Researcher: The target is a GCN5-related N-acetyltransferase from Klebsiella.

Target sequence: MRIRPGRASDYPRLRQLFLDARLASWTWLNGDQWRLEDFDAVVQDEQLWVAECGDVLAGFASVWVIDNFLHNLFVDPQWQGKGVGSLLLEQVQRSFKRSGTLKCLSRNENALRFYQHHGWKLEAQGASPDGDYWLMRYTQP

Starting minibinder: MRLLRRRPVTSYYVRRWIDFFLEQNGLDPAEDAFYDEDGYLRILADGEWYVFRPEEFKTEPFNPV

Computed backbone of the complex, before any changes:
């Protein structure tokens, strides 16, 4: 498994990955309006990291670099539970000069534990159309 | 008066965030919404302009590991 910067030729596979991952993982949300092209708008002007194994893309992360905001972290359902998310997150953490942030839904207890295990700390609460969230921060040692 | 250069809001998540903001503040549906050239989201609702930075309206689509 290799983490590398994303590129335009990855988009066809990443569009499908983003749709599949949302449908498999976010069962409490109504996915009827989700489309392949959602990916392009969501990651516009963000830095992409992809997890690659041979010819397969297993996951991606996207970062709003100006504010060191980790916007997206997605792993293909067939690759979940195999450390792909950790590799992507560790790459993102290395890219921060001092600190970075993310938003994680409060109901997503597995993701909260995952981020806390990697050194992210709860900073503040907020509300979103998809539910209440924690703003979390990672600060370099 | 000339308007700032503007880009349409095409993200499903950002459109949902706009509706959520309007509802939380008791506002009618937006009369206009767009990104300005700095990437800020501008919303015209009930005759008033509201301006948001990218990190305010970008919601992370969450993925368990």
């Amino acid at each position: 498994m290799r983490i590398r910067p994303g590129r335009a030729s990855d988009y066809p596979r990443l569009r499908q990955l983003f749709l599949d991952a949302r449908l498999a993982s976010w069962t409490w949300l109504n996915g009827d309006q989700w489309r392949l092209e959602d990916f392009d708008a969501v990651v516009q002007d963000e830095q992409l990291w992809v997890a690659e194994c041979g010819d397969v893309l297993a996951g991606f992360a996207s970062v709003w670099v100006i504010d060191n905001f980790l916007h997206n972290l997605f792993v293909d359902p067939q690759w979940q539970g195999k450390g792909v998310g950790s590799l992507l997150l560790e790459q993102v953490q290395r890219s921060f000069k001092r600190s970075g942030t993310l938003k994680c839904l409060s109901r997503n207890e597995n993701a909260l534990r995952f981020y806390q295990h990697h050194g992210w700390k709860l900073e503040a609460q907020g509300a979103s159309p998809d539910g209440d969230y924690w703003l979390m921060r990672y600060t370099q040692p | 008066m000339r308007l700032l250069r503007r880009r349409p809001v095409t993200s499903y998540y950002v459109r949902r965030w706009i509706d959520f903001f309007l509802e939380q503040n008791g506002l009618d549906p937006a009369e206009d919404a767009f990104y300005d050239e700095d990437g800020y989201l501008r919303i015209l609702a009930d005759g008033e302009w509201y301006v948001f930075r990218p990190e305010e309206f970008k919601t992370e689509p969450f993925n368990p590991v």

Modeller: All structures and binding outcomes here are computed predictions, not experimental measurements.

Researcher: The first step makes Ser11Glu, Arg53Lys and Glu56Ile in the binder. Ser11 grazes target Ala41 and Val42, Arg53 forms a salt bridge with target Asp67, and Glu56 brushes target Lys103. What happens?

Modeller: It ranks about the same, so the start remains the working design. None of the new residues holds a steady contact, but the pose shifts and binder Lys58 gains hydrogen bonds to the target backbone, perhaps compensating.

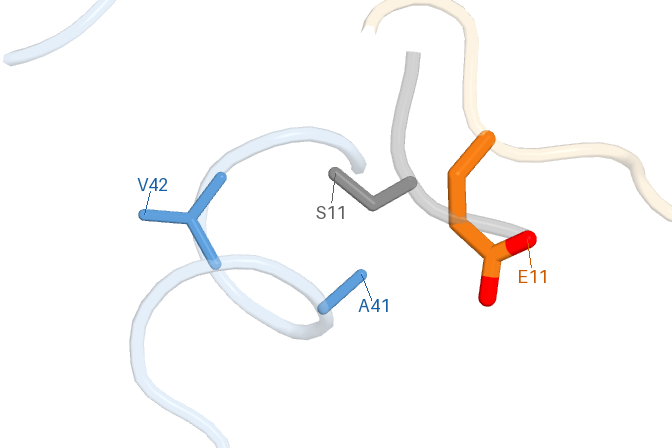
Ser11Glu, with the old side chain gray, the new one orange, and target Ala41 and Val42 blue. The close-ups each come from a single predicted structure, whose polar contacts are dashed; only those that persist from model to model count as bonds in the text.

Researcher: And Lys58Met? The lysine pairs with target Glu46, lies against Trp64, Phe69 and His71, and bonds to Lys103 through its backbone.

Modeller: That ranks worse and is dropped. No reliable pose emerges, but methionine keeps the length without the charge, suggesting the salt bridge matters.

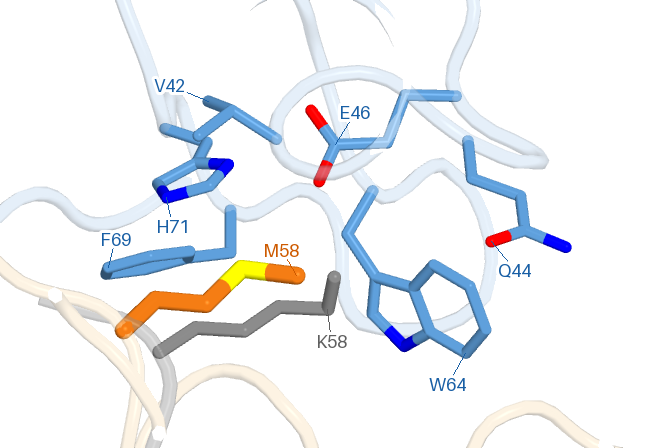
Lys58Met beside target Glu46, Trp64, Phe69 and His71.

Researcher: What about Glu55Thr, Phe62Gln and Val65Leu? On the target, Glu55 sits near Asp67, Phe62 touches Trp26 and Lys103 through Leu105, and Val65 meets Phe114.

Modeller: The modelled interaction gets much stronger, and this becomes the working design. Thr55 rests on target Asp67 and Phe69, Gln62 hydrogen-bonds to target Tyr115 and the backbone of Leu70 and His71, and Leu65 meets target Asn110. Less charge repulsion and new polar bonds may both help, though no mutation is isolated.

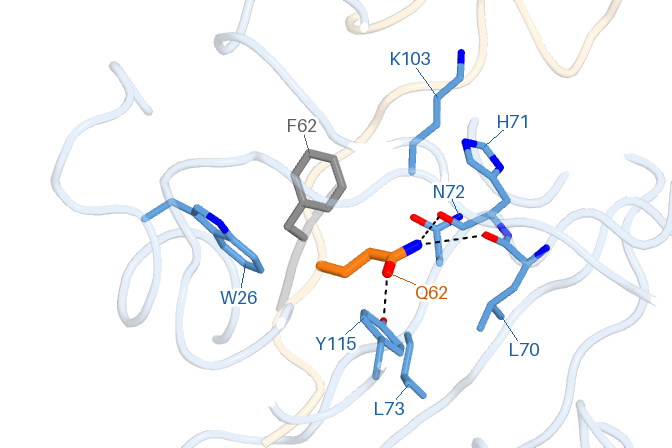
Phe62Gln among target Trp26, Leu70, His71 and Tyr115.

Researcher: Next come Tyr13Glu, Gly39Ser and Pro61Ser. Tyr13 contacts target Phe18, Val42 and Arg22, Gly39 skims target Trp64, and Pro61 leans on target Trp26.

Modeller: The trio ranks better and is kept. Glu13 makes only faint contact, Ser39 settles against target Trp64, and Ser61 hydrogen-bonds to target Asn72 and the Leu73 backbone. Replacing proline frees a backbone NH, which plausibly helps strand pairing.

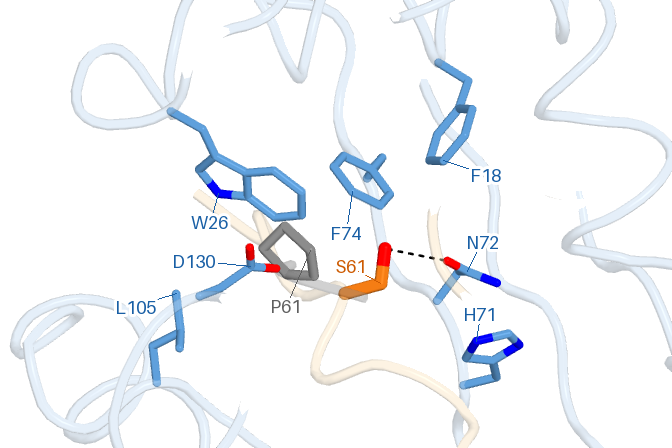
Pro61Ser near target Trp26, His71, Asn72 and Phe74.

Researcher: How does Tyr12Leu fare? The tyrosine lies against target Gln33 and Trp34.

Modeller: Predicted binding is essentially unchanged, and tyrosine stays. Leucine keeps only Gln33, so the Trp34 contact seems dispensable.

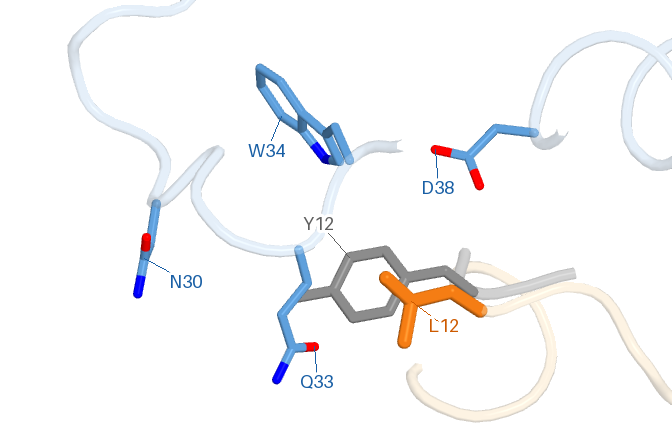
Tyr12Leu with target Gln33, Trp34 and Asp38.

Researcher: Binder Glu56 bonds through its backbone to target Lys103. What does Glu56Lys do?

Modeller: It is predicted to bind far more weakly and is discarded. Without a dependable pose, contacts cannot explain this, though a positive charge near target Lys103 could be repelled.

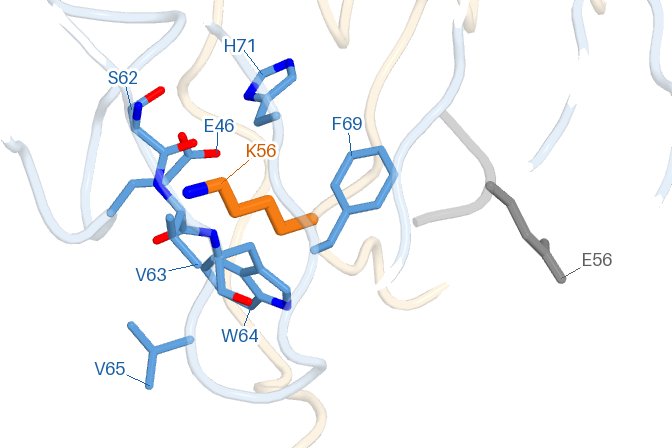
Glu56Lys laid onto the earlier pose, with target Glu46, Trp64 and Phe69.

Researcher: And Phe20Leu, where the ring covers target Ala127, Ser128 and Pro129?

Modeller: The modelled interaction gets much weaker, so phenylalanine stays. Leucine reaches Ser128 and Pro129 but loses Ala127. This stretch probably needs a broad, flat ring against it.

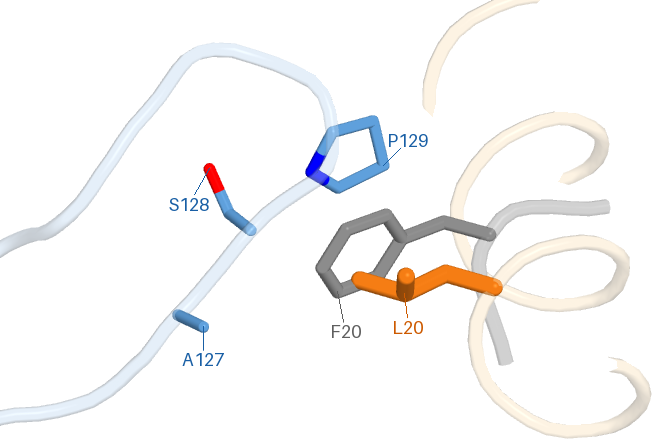
Phe20Leu against target Ala127, Ser128 and Pro129.

Researcher: Asp19Glu changes a binder helix residue with no lasting target contact. How does it rank?

Modeller: About level, and it is not kept. Glutamate finds no partner either, so its extra length presumably goes unused.

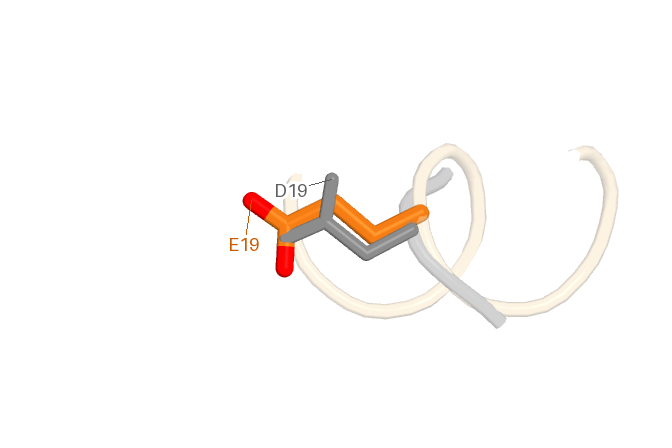
Asp19Glu, with no target residue close enough to draw.

Researcher: What of Ile43Val, on a binder strand and also without steady target contact?

Modeller: The ranking hardly moves, and isoleucine remains. Valine also stays off the interface and likely suits the strand similarly.

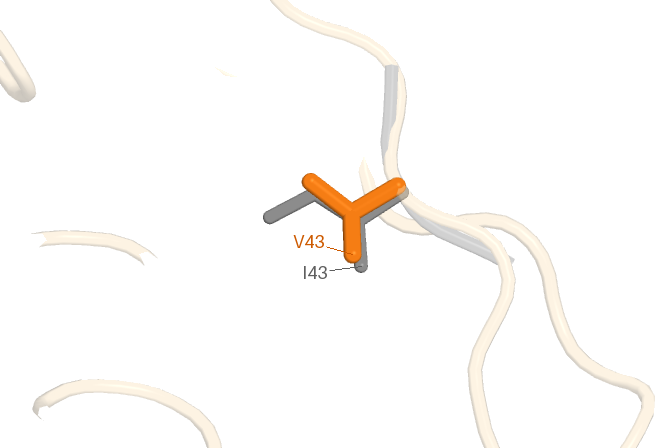
Ile43Val, with no target residue in drawing range.

Researcher: Next is Glu60Gly. This loop glutamate touches target Lys103 through Leu105 and Tyr133, hydrogen-bonds to Ser128, and sits near Asp130.

Modeller: The variant is predicted to bind more tightly and becomes the working design. Glycine only grazes the target, but binder Ser61 gains a backbone bond with target His71. Removing a negative charge near Asp130 and freeing the backbone may outweigh the lost packing.

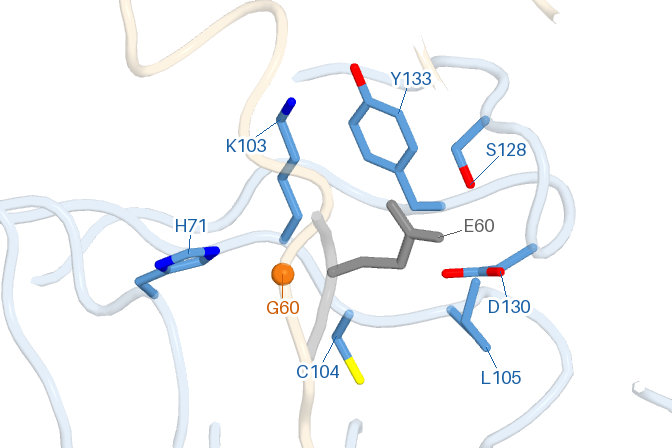
Glu60Gly among target His71, Lys103, Ser128 and Asp130.

Researcher: Then Gly60Asp, where the glycine lightly touches target His71 and Lys103?

Modeller: It ranks worse, so glycine stays. Aspartate contacts target Lys103 and Leu105, but binder Ser61 loses its backbone bond to His71. Both acidic residues trail glycine, suggesting their charge or bulk hinders strand pairing.

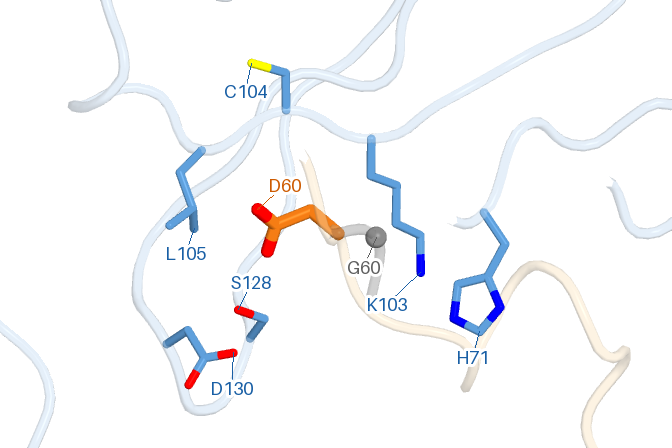
Gly60Asp near target His71, Lys103, Leu105 and Asp130.

Researcher: Consider Ser39Gly, Thr59Asp and Leu65Val. On the target, Ser39 touches Trp64, Thr59 touches Pro129, and Leu65 meets Asn110 and the Gly81 backbone.

Modeller: The modelled interaction gets weaker, and none is kept. Val65 gains packing with target Leu73, Val75 and Phe114, but Gly39 loses Trp64. Asp59 pairs with target Lys103 while approaching Asp130, and binder Arg16 loses target Pro129. The losses and repulsion may outweigh the gains.

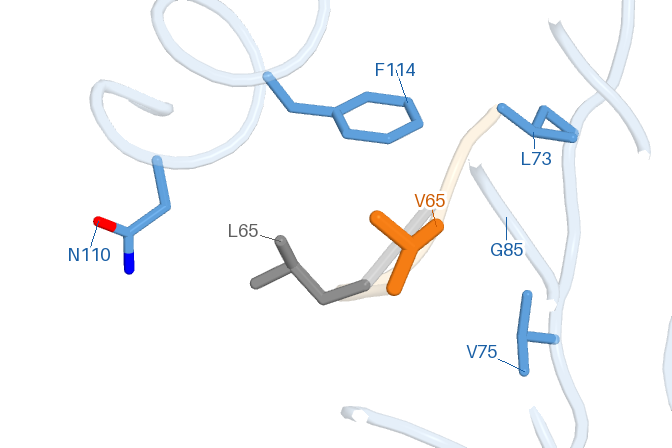
Leu65Val with target Leu73, Val75, Asn110 and Phe114.

Researcher: How about Tyr12Leu, Arg15Lys and Phe20Trp? Tyr12 now contacts target Arg22, Trp34, Asp38 and Val42, Arg15 has no steady partner, and Phe20 covers target Ala127 through Pro129.

Modeller: They rank about even with the working design, which stands. Leu12 touches only target Gln33, Lys15 stays free, and Trp20 covers the same patch as phenylalanine, consistent with a preference for aromatic rings there.

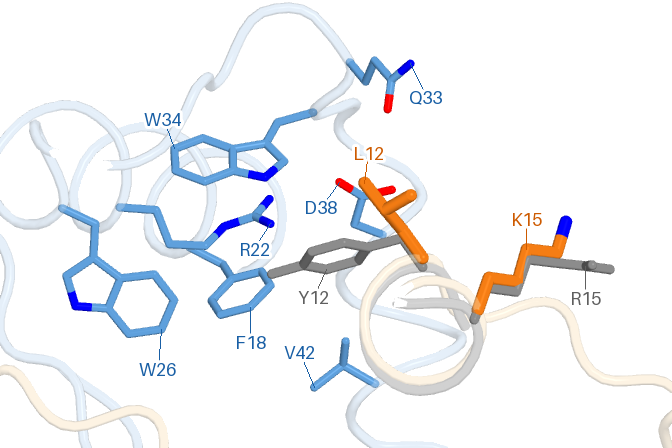
Tyr12Leu and Arg15Lys with target Arg22, Gln33, Trp34 and Asp38.

Researcher: And Phe20Val, Glu56Thr and Lys58Ser? Phe20 covers that patch, Glu56 bonds to target Lys103, and Lys58 holds target Glu46 and the nearby aromatic residues.

Modeller: This ranks far worse and is set aside. No trustworthy pose results. Losing the ring and the lysine are plausible causes, since other replacements of each hurt alone.

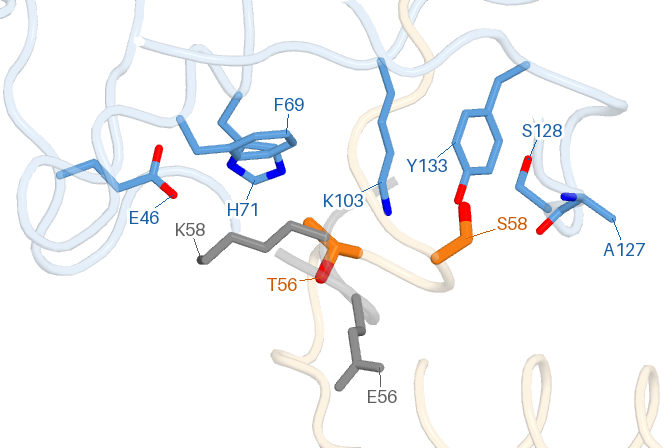
Lys58Ser and Glu56Thr laid onto the earlier pose, with target Glu46, Phe69 and Lys103.

Researcher: Next are Tyr12Arg, Thr55Glu and Gln62Leu. Tyr12 has those same partners, Thr55 rests on target Asp67 and Phe69, and Gln62 hydrogen-bonds to target Tyr115.

Modeller: The combination is predicted to bind much more weakly and is dropped. Arg12 pairs with target Asp38 but nears Arg35, Glu55 puts negative charge back beside target Asp67, and Leu62 packs widely without the Tyr115 bond. Repulsion and that missing bond probably contribute, in unknown shares.

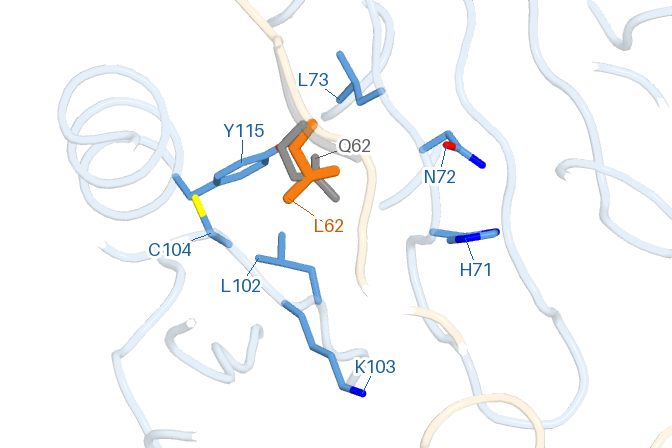
Gln62Leu among target Asn72, Leu73, Leu102 and Tyr115.

Researcher: What about Ser39Pro, Lys58Ile and Asn63Ser? Ser39 and Lys58 both touch target Trp64, Lys58 pairs with target Glu46, and Asn63 bonds to target Ser25, Leu73 and Val75.

Modeller: The modelled interaction gets far weaker, so the working design stands. Pro39 and Ser63 largely preserve their contacts, whereas Ile58 loses Glu46 and Trp64. That points toward the lysine again, although proline might also distort its strand.

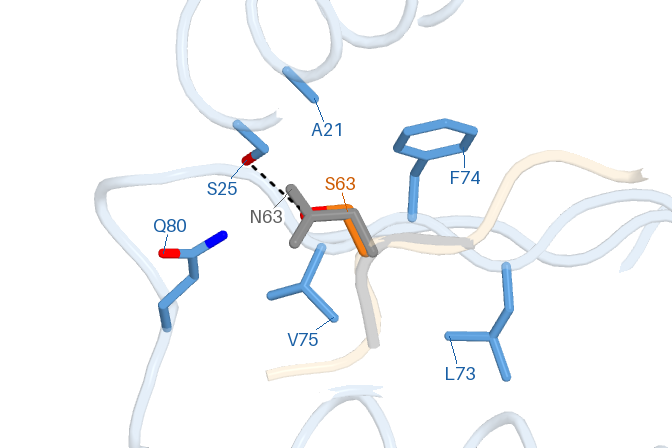
Asn63Ser beside target Ser25, Leu73, Phe74 and Val75.

Researcher: And Ser61Gly? The serine touches target Trp26, Asn72 and Phe74, and pairs its backbone with His71 and Leu73.

Modeller: It ranks better and is carried forward. Glycine keeps the pairing and bonds to Asn72 through its backbone, while binder Gln62 gains contacts with target His71 and Leu102. Without a side chain, the strand may seat more closely.

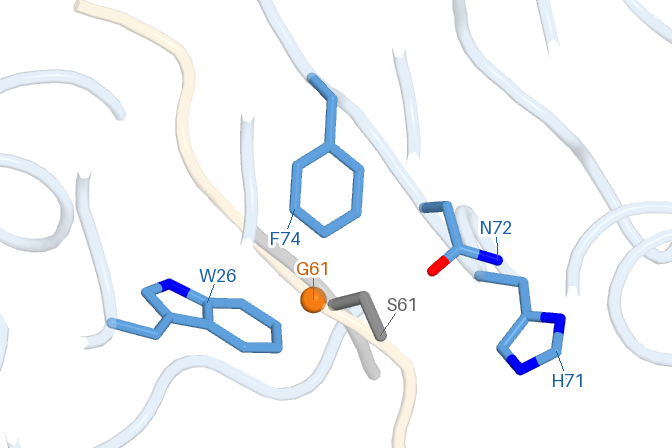
Ser61Gly with target Trp26, His71, Asn72 and Phe74.

Researcher: How do Pro54Val, Asn63Gln and Leu65Arg fare? On the target, Pro54 touches Trp64, Asn63 bonds to Ser25, Leu73 and Val75, and Leu65 lies against Asn110 and Phe114.

Modeller: They rank far worse and are not kept. The pose is too uncertain to show why, though a longer residue at 63 or a charge at 65 could fit poorly.

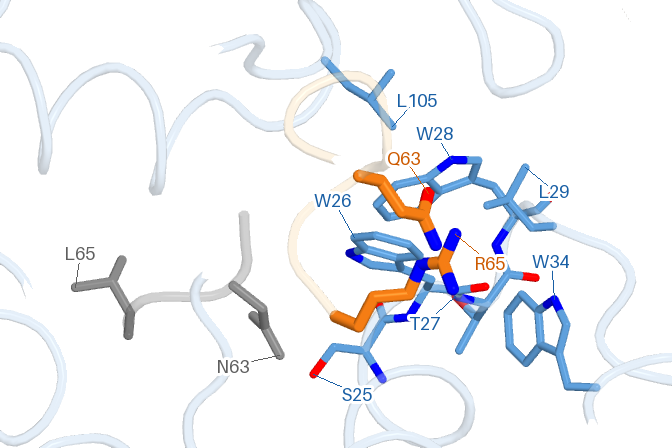
Asn63Gln and Leu65Arg laid onto the earlier pose, with target Ser25, Trp26 and Trp28.

Researcher: Which design is best overall?

Modeller: The one carrying Tyr13Glu, Gly39Ser, Glu55Thr, Glu60Gly, Pro61Gly, Phe62Gln and Val65Leu. It ranks far better than the start, with a confidently predicted interface.

Its sequence: MRLLRRRPVTSYEVRRWIDFFLEQNGLDPAEDAFYDEDSYLRILADGEWYVFRPTEFKTGGQNPL

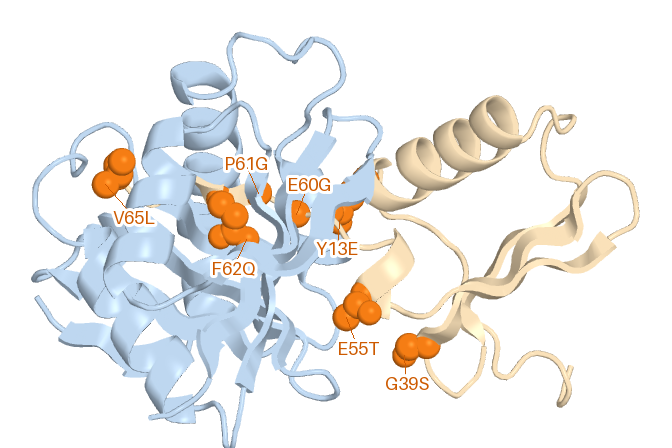
The final complex, with the target pale blue, the binder pale orange, and side chains that differ from the start as orange spheres.

Researcher: So what does this target want from a binder?

Modeller: The predictions favor a binder strand whose residues 61 and 63 pair with the backbone of target His71, Leu73 and Val75. Glycine does best among the residues tried at 60 and 61, each supported by a single mutation. Binder Lys58 supplies a positive charge for target Glu46 and a long chain for Trp64, Phe69 and His71, while position 20 needs an aromatic ring over target Ala127 through Pro129. A neutral Thr55 and a hydrogen-bonding Gln62 also look favorable, though they only change together.

The predictions disfavor acidic residues at binder position 60, and possibly at 55 and 59, near target Asp130 and Asp67. They also argue against lysine at 56, an aliphatic residue at 20, or replacing Lys58. Binder positions 15, 19 and 43 tolerate conservative changes, and 12 accepts leucine.